The starting design is an 83-residue minibinder with two helices, and modelling finds no reliable way to seat it on its target, a bacterial HEAT repeat domain-containing protein. All structures and binding effects described here are computed, not measured.

Target sequence: MGIREKRRIGKLLESSDIESVIKELYHLPPSRVINPLIGALCSNDEIVRWHAVTALGQIVASLADRDMEGARVVMRRFMWSLNDESGGIGWGAPESMGEIMACHSGLAQEYGHILVAFMREEGFFLELELLQRGLMWGLGRLAQVRPSLLKEKNAVTYLLPYLASSDGGVRGLAAWALGLLHAQEAIPALEQLLSDPGQVRHYLNRTIVDETVGSLAEKALANIKKHHSIKGHD

Starting binder: DDDDDDDDNDELEEAVENIFDRIRDFMMRILIALAGLVDLLESNDDDDDDDDLESAKSALSIAMSAQRIAKRLEKEIREEVRQ

A model of the two together, with the target as the first chain:
């Protein structure tokens, strides 16, 4: 992939209209788009990094519909990048895997257990807090679309300790994910977080929103309580 | 041995890249399968699976160590070839 295409795609990702950008990217072969998008996960521009995650989700899901093995190669590439022995950090890998699985049910069925394994000491535990923040986001994104999949994999059990993380981003995004999973087990810990002023930059609806850990915990509690009230009627 | 070193080096770099693409594919398939087996055995409430679960966890740990070695070797070989 040439430097000119990498620069062009990086520039396109600055757009506030990422959906139009993705429509343009569909006109290119996935083999020419995926590498520049993965490269954009390392951008100094935060919105470019997140727009790359969104684009990867849609482009890889589209690839999976006609070339499932090609999409599997991308998923395995993300897993490979997350091993800390290489000197590479795997920037944006948990977020991208989460987004891809949100966009494609077959990949979610095949790889959902891997995303959960990144939380487990007996699995592929991610030690770096930056990666843990990305993991919490990826799990929350997957929970928005496929909460039953994550519940079946016991994701709630493994998420609970992250509410006590020293990193505010990890605590707040874990709260967000647990709220989406309607995790009654999280209620006592979420209540302890209500006054937590930790700052969280939360990529939501294609934009970055400034939140506090406390505000995310409050929203999570509301989701949990509302769900269990409604579920009682059904 | 003269001015053709760059062309030979490009072919060697590509061959190394292809070999490690194959190694990565094979090892990741094993890791994915082992993680899936651990997940399945842990979700089973039957206590008779404890020996199988510990064996699967041990196999997963060994495969993860092998992956780390392969990544280190790849980095060293790529650096050697680029010199």
């Amino acid at each position: 992939m040439g430097i000119r295409e990498k620069r062009r795609i990086g520039k396109l990702l600055e757009s506030s209209d990422i959906e139009s950008v993705i429509k343009e990217l569909y006109h290119l072969p996935p083999s020419r788009v995926i590498n520049p998008l993965i490269g954009a996960l390392c951008s100094n521009d935060e919105i470019v990094r997140w727009h790359a995650v969104t684009a990867l989700g849609q482009i890889v899901a589209s690839l999976a519909d006609r070339d499932m093995e090609g999409a599997r190669v991308v998923m395995r590439r993300f897993m490979w990048s997350l091993n800390d022995e290489s000197g590479g950090i795997g920037w944006g890998a948990p977020e991208s895997m989460g987004e891809i699985m949100a966009c494609h049910s077959g990949l979610a069925q095949e790889y959902g257990h891997i995303l959960v394994a990144f939380m487990r000491e007996e699995g592929f535990f991610l030690e770096l807090e930056l990666l843990q923040r990305g993991l919490m986001w990826g799990l929350g994104r997957l929970a928005q679309v496929r909460p039953s999949l994550l519940k079946e994999k016991n994701a709630v059990t493994y998420l609970l300790p992250y509410l006590a993380s020293s990193d505010g981003g990890v605590r707040g995004l874990a709260a967000w994910a647990l709220g989406l999973l309607h995790a009654q087990e999280a209620i006592p810990a979420l209540e302890q977080l209500l006054s937590d002023p930790g700052q969280v930059r939360h990529y939501l609806n294609r934009t970055i929103v400034d939140e506090t850990v406390g505000s995310l915990a409050e929203k999570a509690l509301a989701n949990i309580k509302k769900h269990h009230s409604i579920k009682g009627h059904d | 041995d003269d001015d053709d070193d760059d062309d030979d080096n490009d072919e060697l770099e590509e061959a190394v890249e292809n070999i490690f693409d194959r190694i990565r594919d094979f090892m990741m398939r094993i890791l994915i399968a082992l993680a899936g087996l651990v997940d399945l055995l842990e979700s089973n409430d039957d206590d008779d699976d404890d020996d199988d679960l510990e064996s699967a966890k041990s196999a997963l740990s060994i495969a993860m160590s092998a992956q780390r070695i392969a990544k280190r070797l790849e980095k060293e070989i790529r650096e050697e070839v680029r010199q």

The first round tries S61R, in the binder's second helix, and the variant is predicted to bind about as well as the baseline. Neither serine nor arginine gives a dependable pose, so there are no contacts to compare. The starting design remains the baseline.

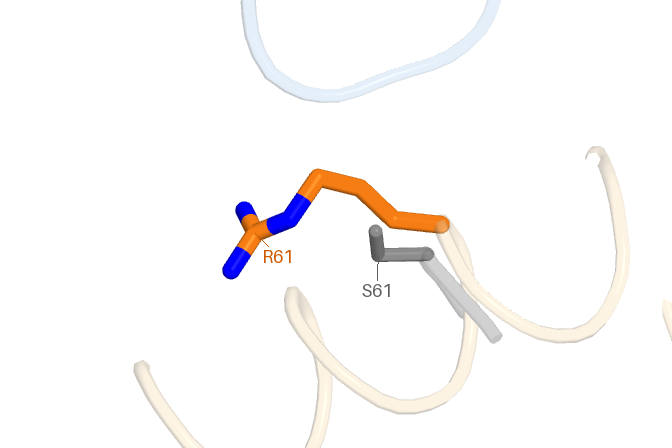
S61R, with no target residue near enough to draw; close-ups show the old side chain in gray, the new in orange and target residues in blue. Each close-up shows one of several predicted models, with close polar atoms joined by dashes; the text goes by what most predictions agree on, which may be fewer bonds.

Next comes D39L, in the first helix, which seems to hurt predicted binding. Leucine replaces a negative charge with a hydrophobic group, but with the pose still unsettled, no contact explains the loss. The edit is dropped.

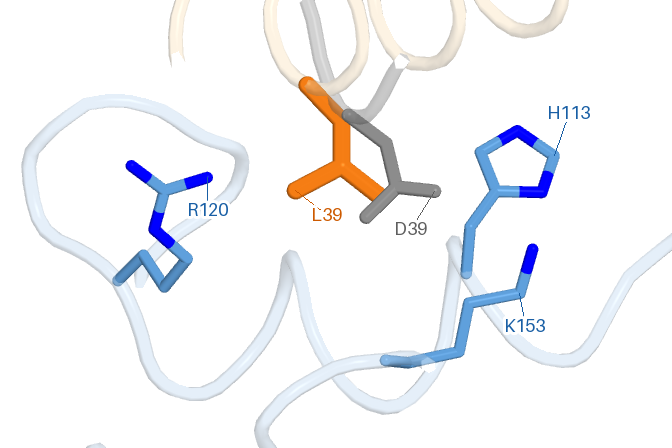
D39L with target His113, Arg120 and Lys153.

The E42K and L60Y variant is predicted to lose affinity. It reverses a charge in the first helix and adds an aromatic ring to the second. The binder still has no clear placement, neither edit can be singled out, and both are dropped.

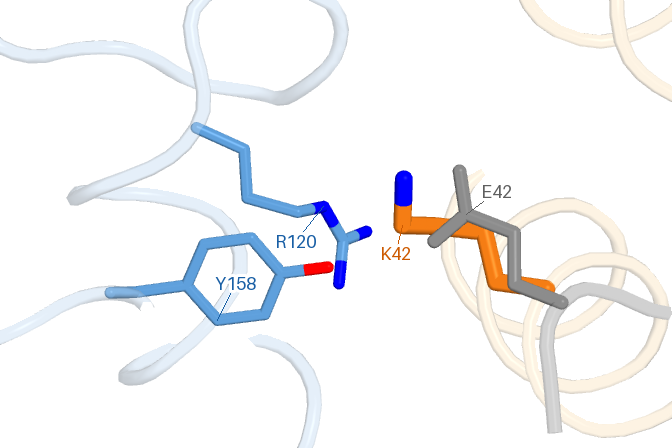
E42K with target Arg120 and Tyr158.

Round four combines R24K, K57R and R68K, for a predicted affinity gain. A credible pose now appears: binder Lys24 rests against target Trp80, binder Lys68 meets target Glu85, and binder Arg57 sits near the like-charged target Arg120. Each swap preserves positive charge, so side-chain shape or reach may be what matters. All three enter the baseline, with the credit shared.

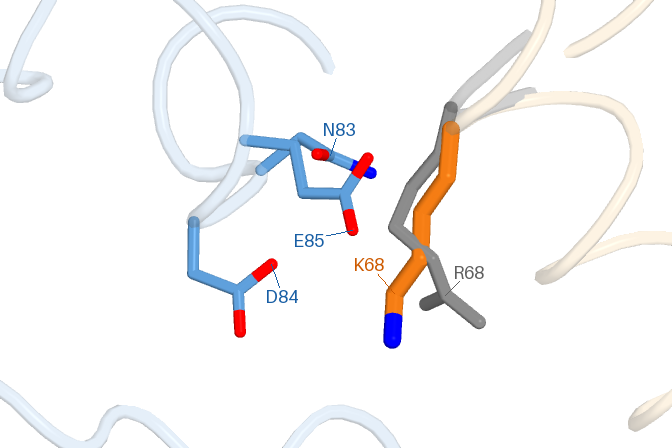
R68K with target Asn83, Asp84 and Glu85.

As a result of Q67D, predicted affinity decreases sharply. Binder Gln67 lies against target Trp80 and Asn83 and hydrogen-bonds to the latter; with aspartate, the whole pose becomes uncertain. A shorter, charged side chain probably cannot fill that role. Gln67 stays.

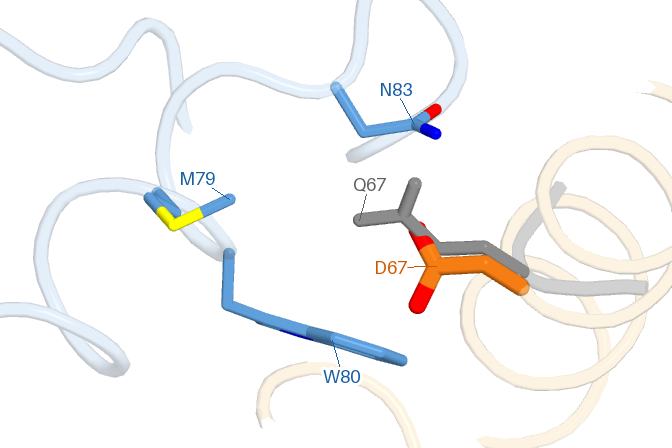
Q67D, laid onto the earlier design's pose, with target Met79, Trp80 and Asn83.

Modelled against the target, A35Y with A70I gives a gain in affinity. Binder Ala35 reaches only target Phe124, whereas tyrosine also covers His113, Ala117 and Gly123 and hydrogen-bonds to Arg120. In the second helix, Ile70 turns alanine's glancing contact with target Trp80 into real packing. The added coverage plausibly outweighs the loss of backbone hydrogen bonds from binder Ile32 and Gly36 to target His113. Both edits are kept, though neither is tested alone.

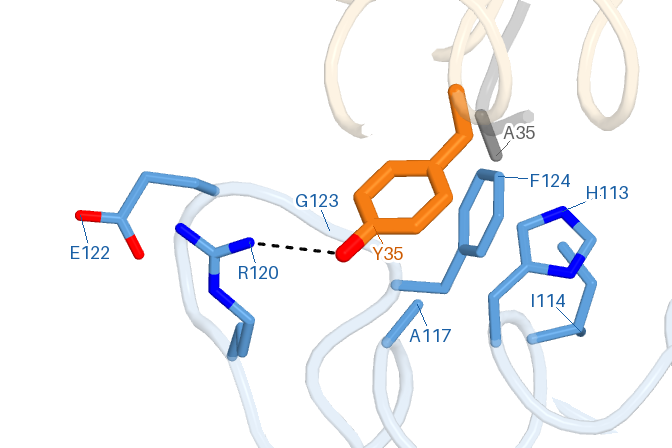
A35Y with target His113, Ala117, Arg120, Gly123 and Phe124.

Variant M28W behaves in the model as the baseline's equal. Binder Met28, in the first helix, nestles against target Arg76, Met79 and Trp80. Tryptophan exchanges Arg76 for Phe124, while binder Met27 and Ile70 lose their hold on Trp80. The extra bulk appears only to redistribute the packing, and Met28 stays.

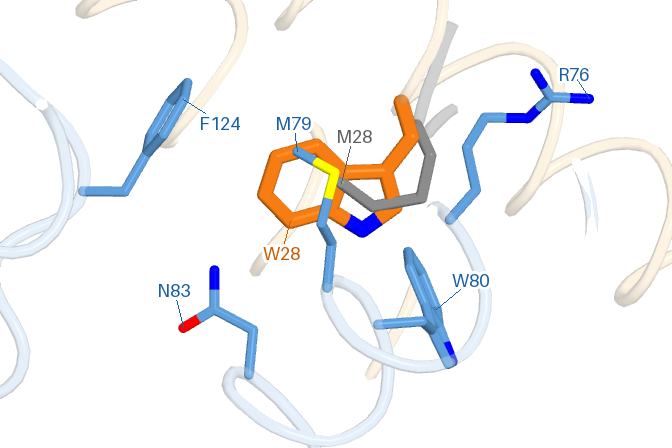
M28W with target Arg76, Met79, Trp80 and Phe124.

A second pass on S61R, now on the current baseline, seems to help predicted binding. Neither side chain touches the target consistently, so the contacts do not explain the gain or why it is absent in round one. Arg61 is carried forward.

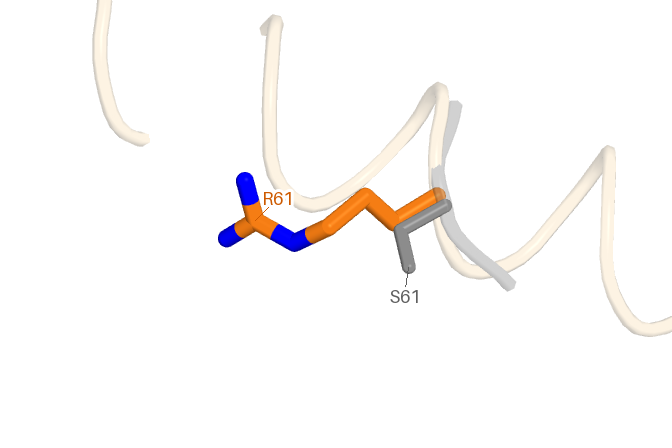
S61R, with no target residue within drawing range.

The R29K variant is predicted to gain affinity. Both side chains lie against target Arg76 from the first helix, despite sharing its charge. The differences appear elsewhere, with binder Gln67 packing against target Asn83 and binder Lys71 against target Asp84. Lysine's smaller head group may let the binder settle more comfortably. It joins the baseline.

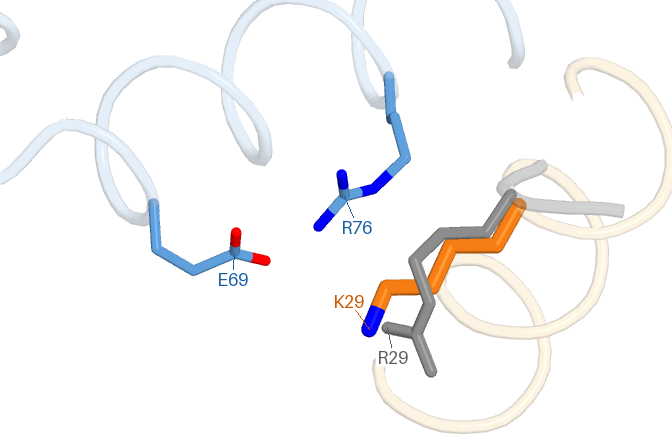
R29K with target Glu69 and Arg76.

Round ten pairs D25S with K29L, for a large predicted affinity loss. Binder Asp25 forms a salt bridge with target Arg76, which serine reduces to a hydrogen bond. Leu29 still touches Arg76 and removes the like-charge pairing. The lost salt bridge is a likely cause, but the edits are not separated, and both are discarded.

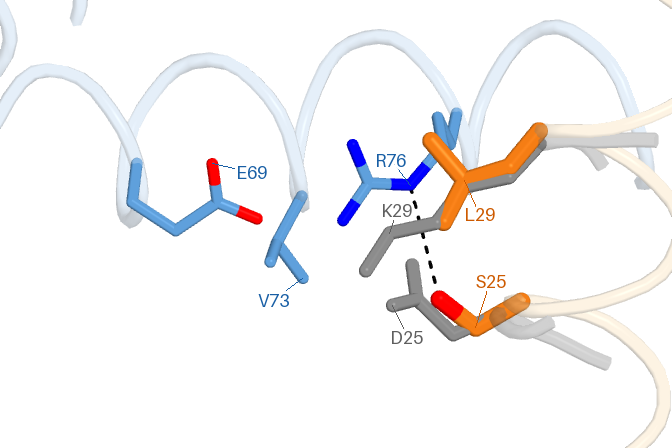
D25S and K29L with target Glu69, Val73 and Arg76.

With M64L, predicted affinity falls steeply. Binder Met64 leans on target Phe124 from the second helix, and leucine leaves the binder without a dependable pose. Both are hydrophobic, so the fit may rely on methionine's longer, unbranched chain. Met64 stays.

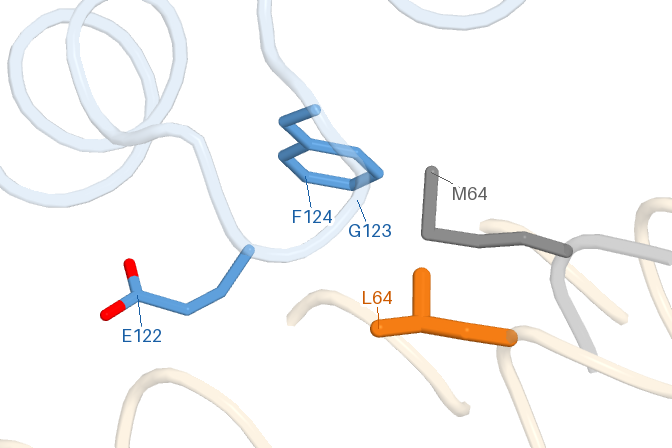
M64L with target Glu122, Gly123 and Phe124.

D39L returns and, modelled against the target, now gives a gain in affinity. Binder Asp39 gives up a salt bridge with target Lys153, and leucine packs against target His113 instead. That packing may pay only once the rest of the interface is in place, which would fit the loss in round two. Leu39 is kept.

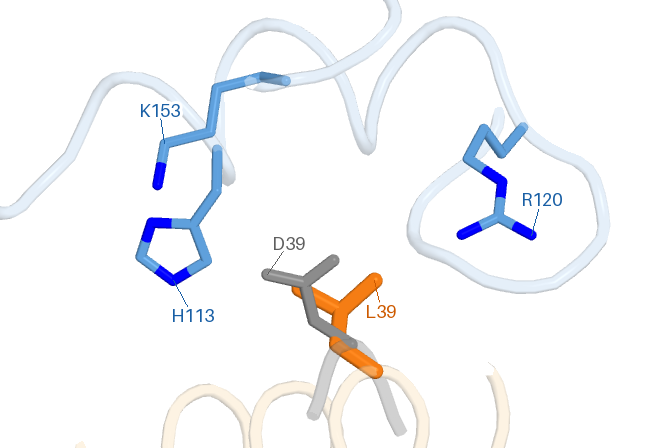
D39L with target His113, Arg120 and Lys153.

Variant A63G is predicted to match the baseline. Neither residue makes lasting contact from this spot in the second helix. Nearby, binder Leu60 gains packing on target Gly123, the Met64 backbone hydrogen-bonds to target Asn83, and Gln67 bonds to the backbone of target Trp80. Glycine's poor helix propensity may offset these additions. Ala63 stays.

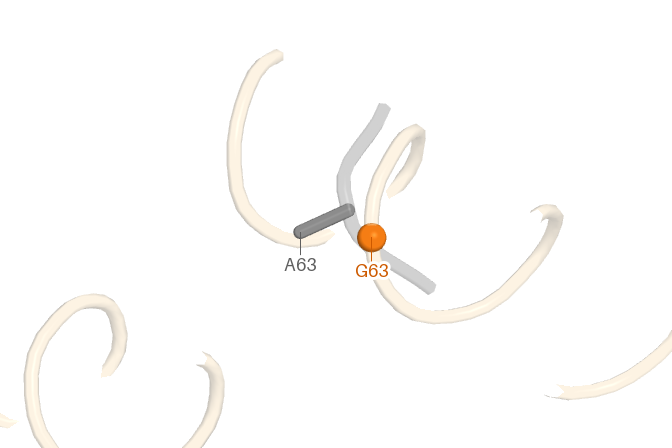
A63G, with no target residue close enough to draw.

Taken together, M64F, Q67H and K68A seem to hurt predicted binding badly. Binder Phe64 keeps target Phe124 and adds Asn83, while His67 retains the packing on Trp80 and Asn83 but lacks glutamine's hydrogen bond. Position 68 only grazes the target either way. Binder Met27 and Leu60 also lose contact with target Trp80 and Phe124, respectively. The missing bond and disturbed packing could both contribute, and none of the edits is kept.

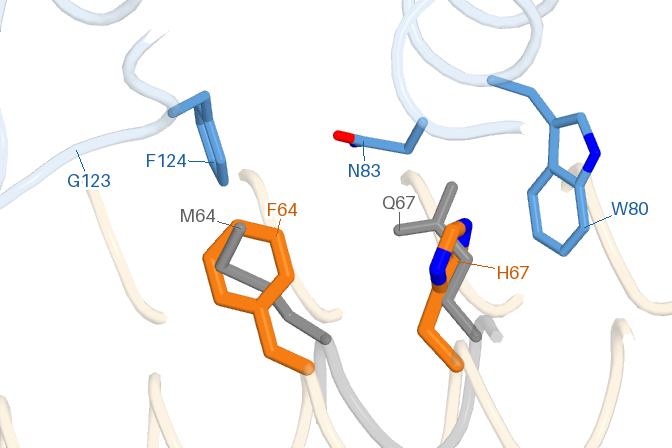
Q67H and M64F with target Trp80, Asn83, Gly123 and Phe124.

The L40A variant keeps its predicted affinity. This first-helix position has no persistent target contact with either side chain, and a new salt bridge between binder Lys68 and target Glu85 brings no clear benefit. The baseline is unchanged.

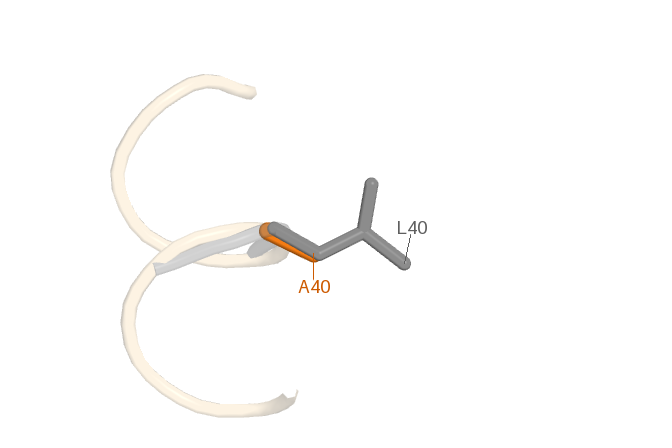
L40A, with no target residue near enough to show.

Round sixteen combines L31V, L39N and Q67L, for a large predicted affinity loss. In the baseline, binder Leu31 touches target Phe124, Leu39 touches His113, and Gln67 packs on Trp80 and hydrogen-bonds to Asn83. The edits shorten the first side chain, make the second polar and strip the third of its amide, and no reliable pose survives. Any of them could be responsible, and all are dropped.

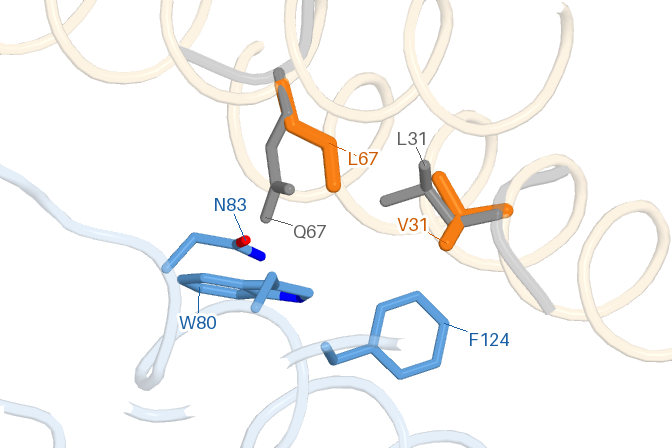
Q67L and L31V with target Trp80, Asn83 and Phe124.

With D7A, predicted affinity holds. The position lies in the binder's acidic N-terminal stretch and has no regular target contact before or after, which fits the lack of effect. Asp7 stays.

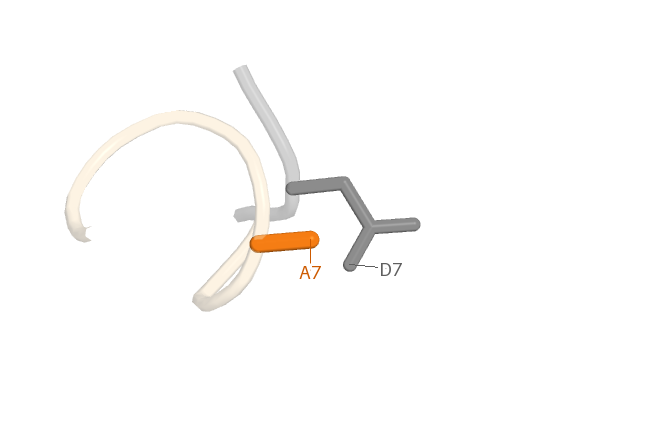
D7A, with no target residue in drawing range.

The best design overall is the baseline from round twelve, carrying R24K, R29K, A35Y, D39L, K57R, S61R, R68K and A70I. It has a confidently modelled interface and is predicted to bind far better than the start.

Final binder: DDDDDDDDNDELEEAVENIFDRIKDFMMKILIALYGLVLLLESNDDDDDDDDLESARSALRIAMSAQKIIKRLEKEIREEVRQ

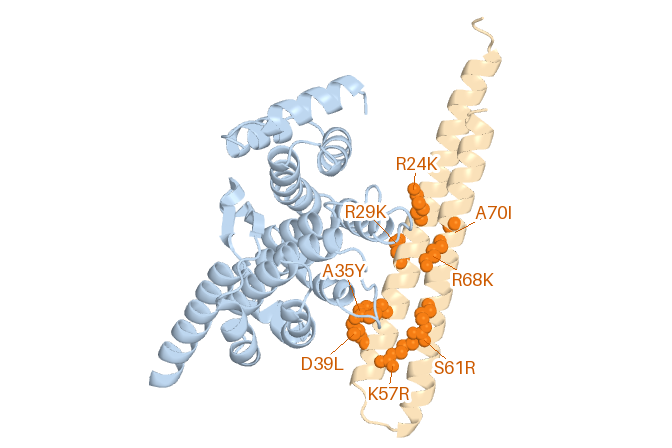
The whole final complex, with the target in pale blue, the binder in pale orange and side chains that differ from the start as orange spheres.

The predictions favor a binder that covers target Trp80 and Phe124 with both helices. Trp80 takes long or hydrophobic side chains at binder Lys24, Met27, Met28, Ile70 and Lys71, while Phe124 takes Leu31, Tyr35, Leu60 and Met64. Binder Ile32 packs against target Arg76, Met79 and Ile114. Around target His113, the favored arrangement is leucine at binder position 39 and an aromatic ring at 35 that can also hydrogen-bond to target Arg120.

Polar contacts complete the interface. Binder Gln67 supplies a neutral amide for target Asn83, and Lys71 hydrogen-bonds to the target backbone at Trp80 and Asn83. In the final model, binder Asp25 pairs with target Arg76, Lys29 with Glu69, Glu42 with Arg120, and Arg72 with Glu85, although most of these pairs are not tested individually.

The clearest things to avoid are aspartate at binder position 67 and leucine at 64, each of which alone undoes the modelled pose. Every variant that replaces Gln67 fares far worse in prediction, as does the one that removes both Asp25 and Lys29. More bulk at 28 and trimming at 7, 40 or 63 bring no predicted benefit. Edits that fail before the binder has a pose can deserve another try once it has one, as Arg61 and Leu39 show.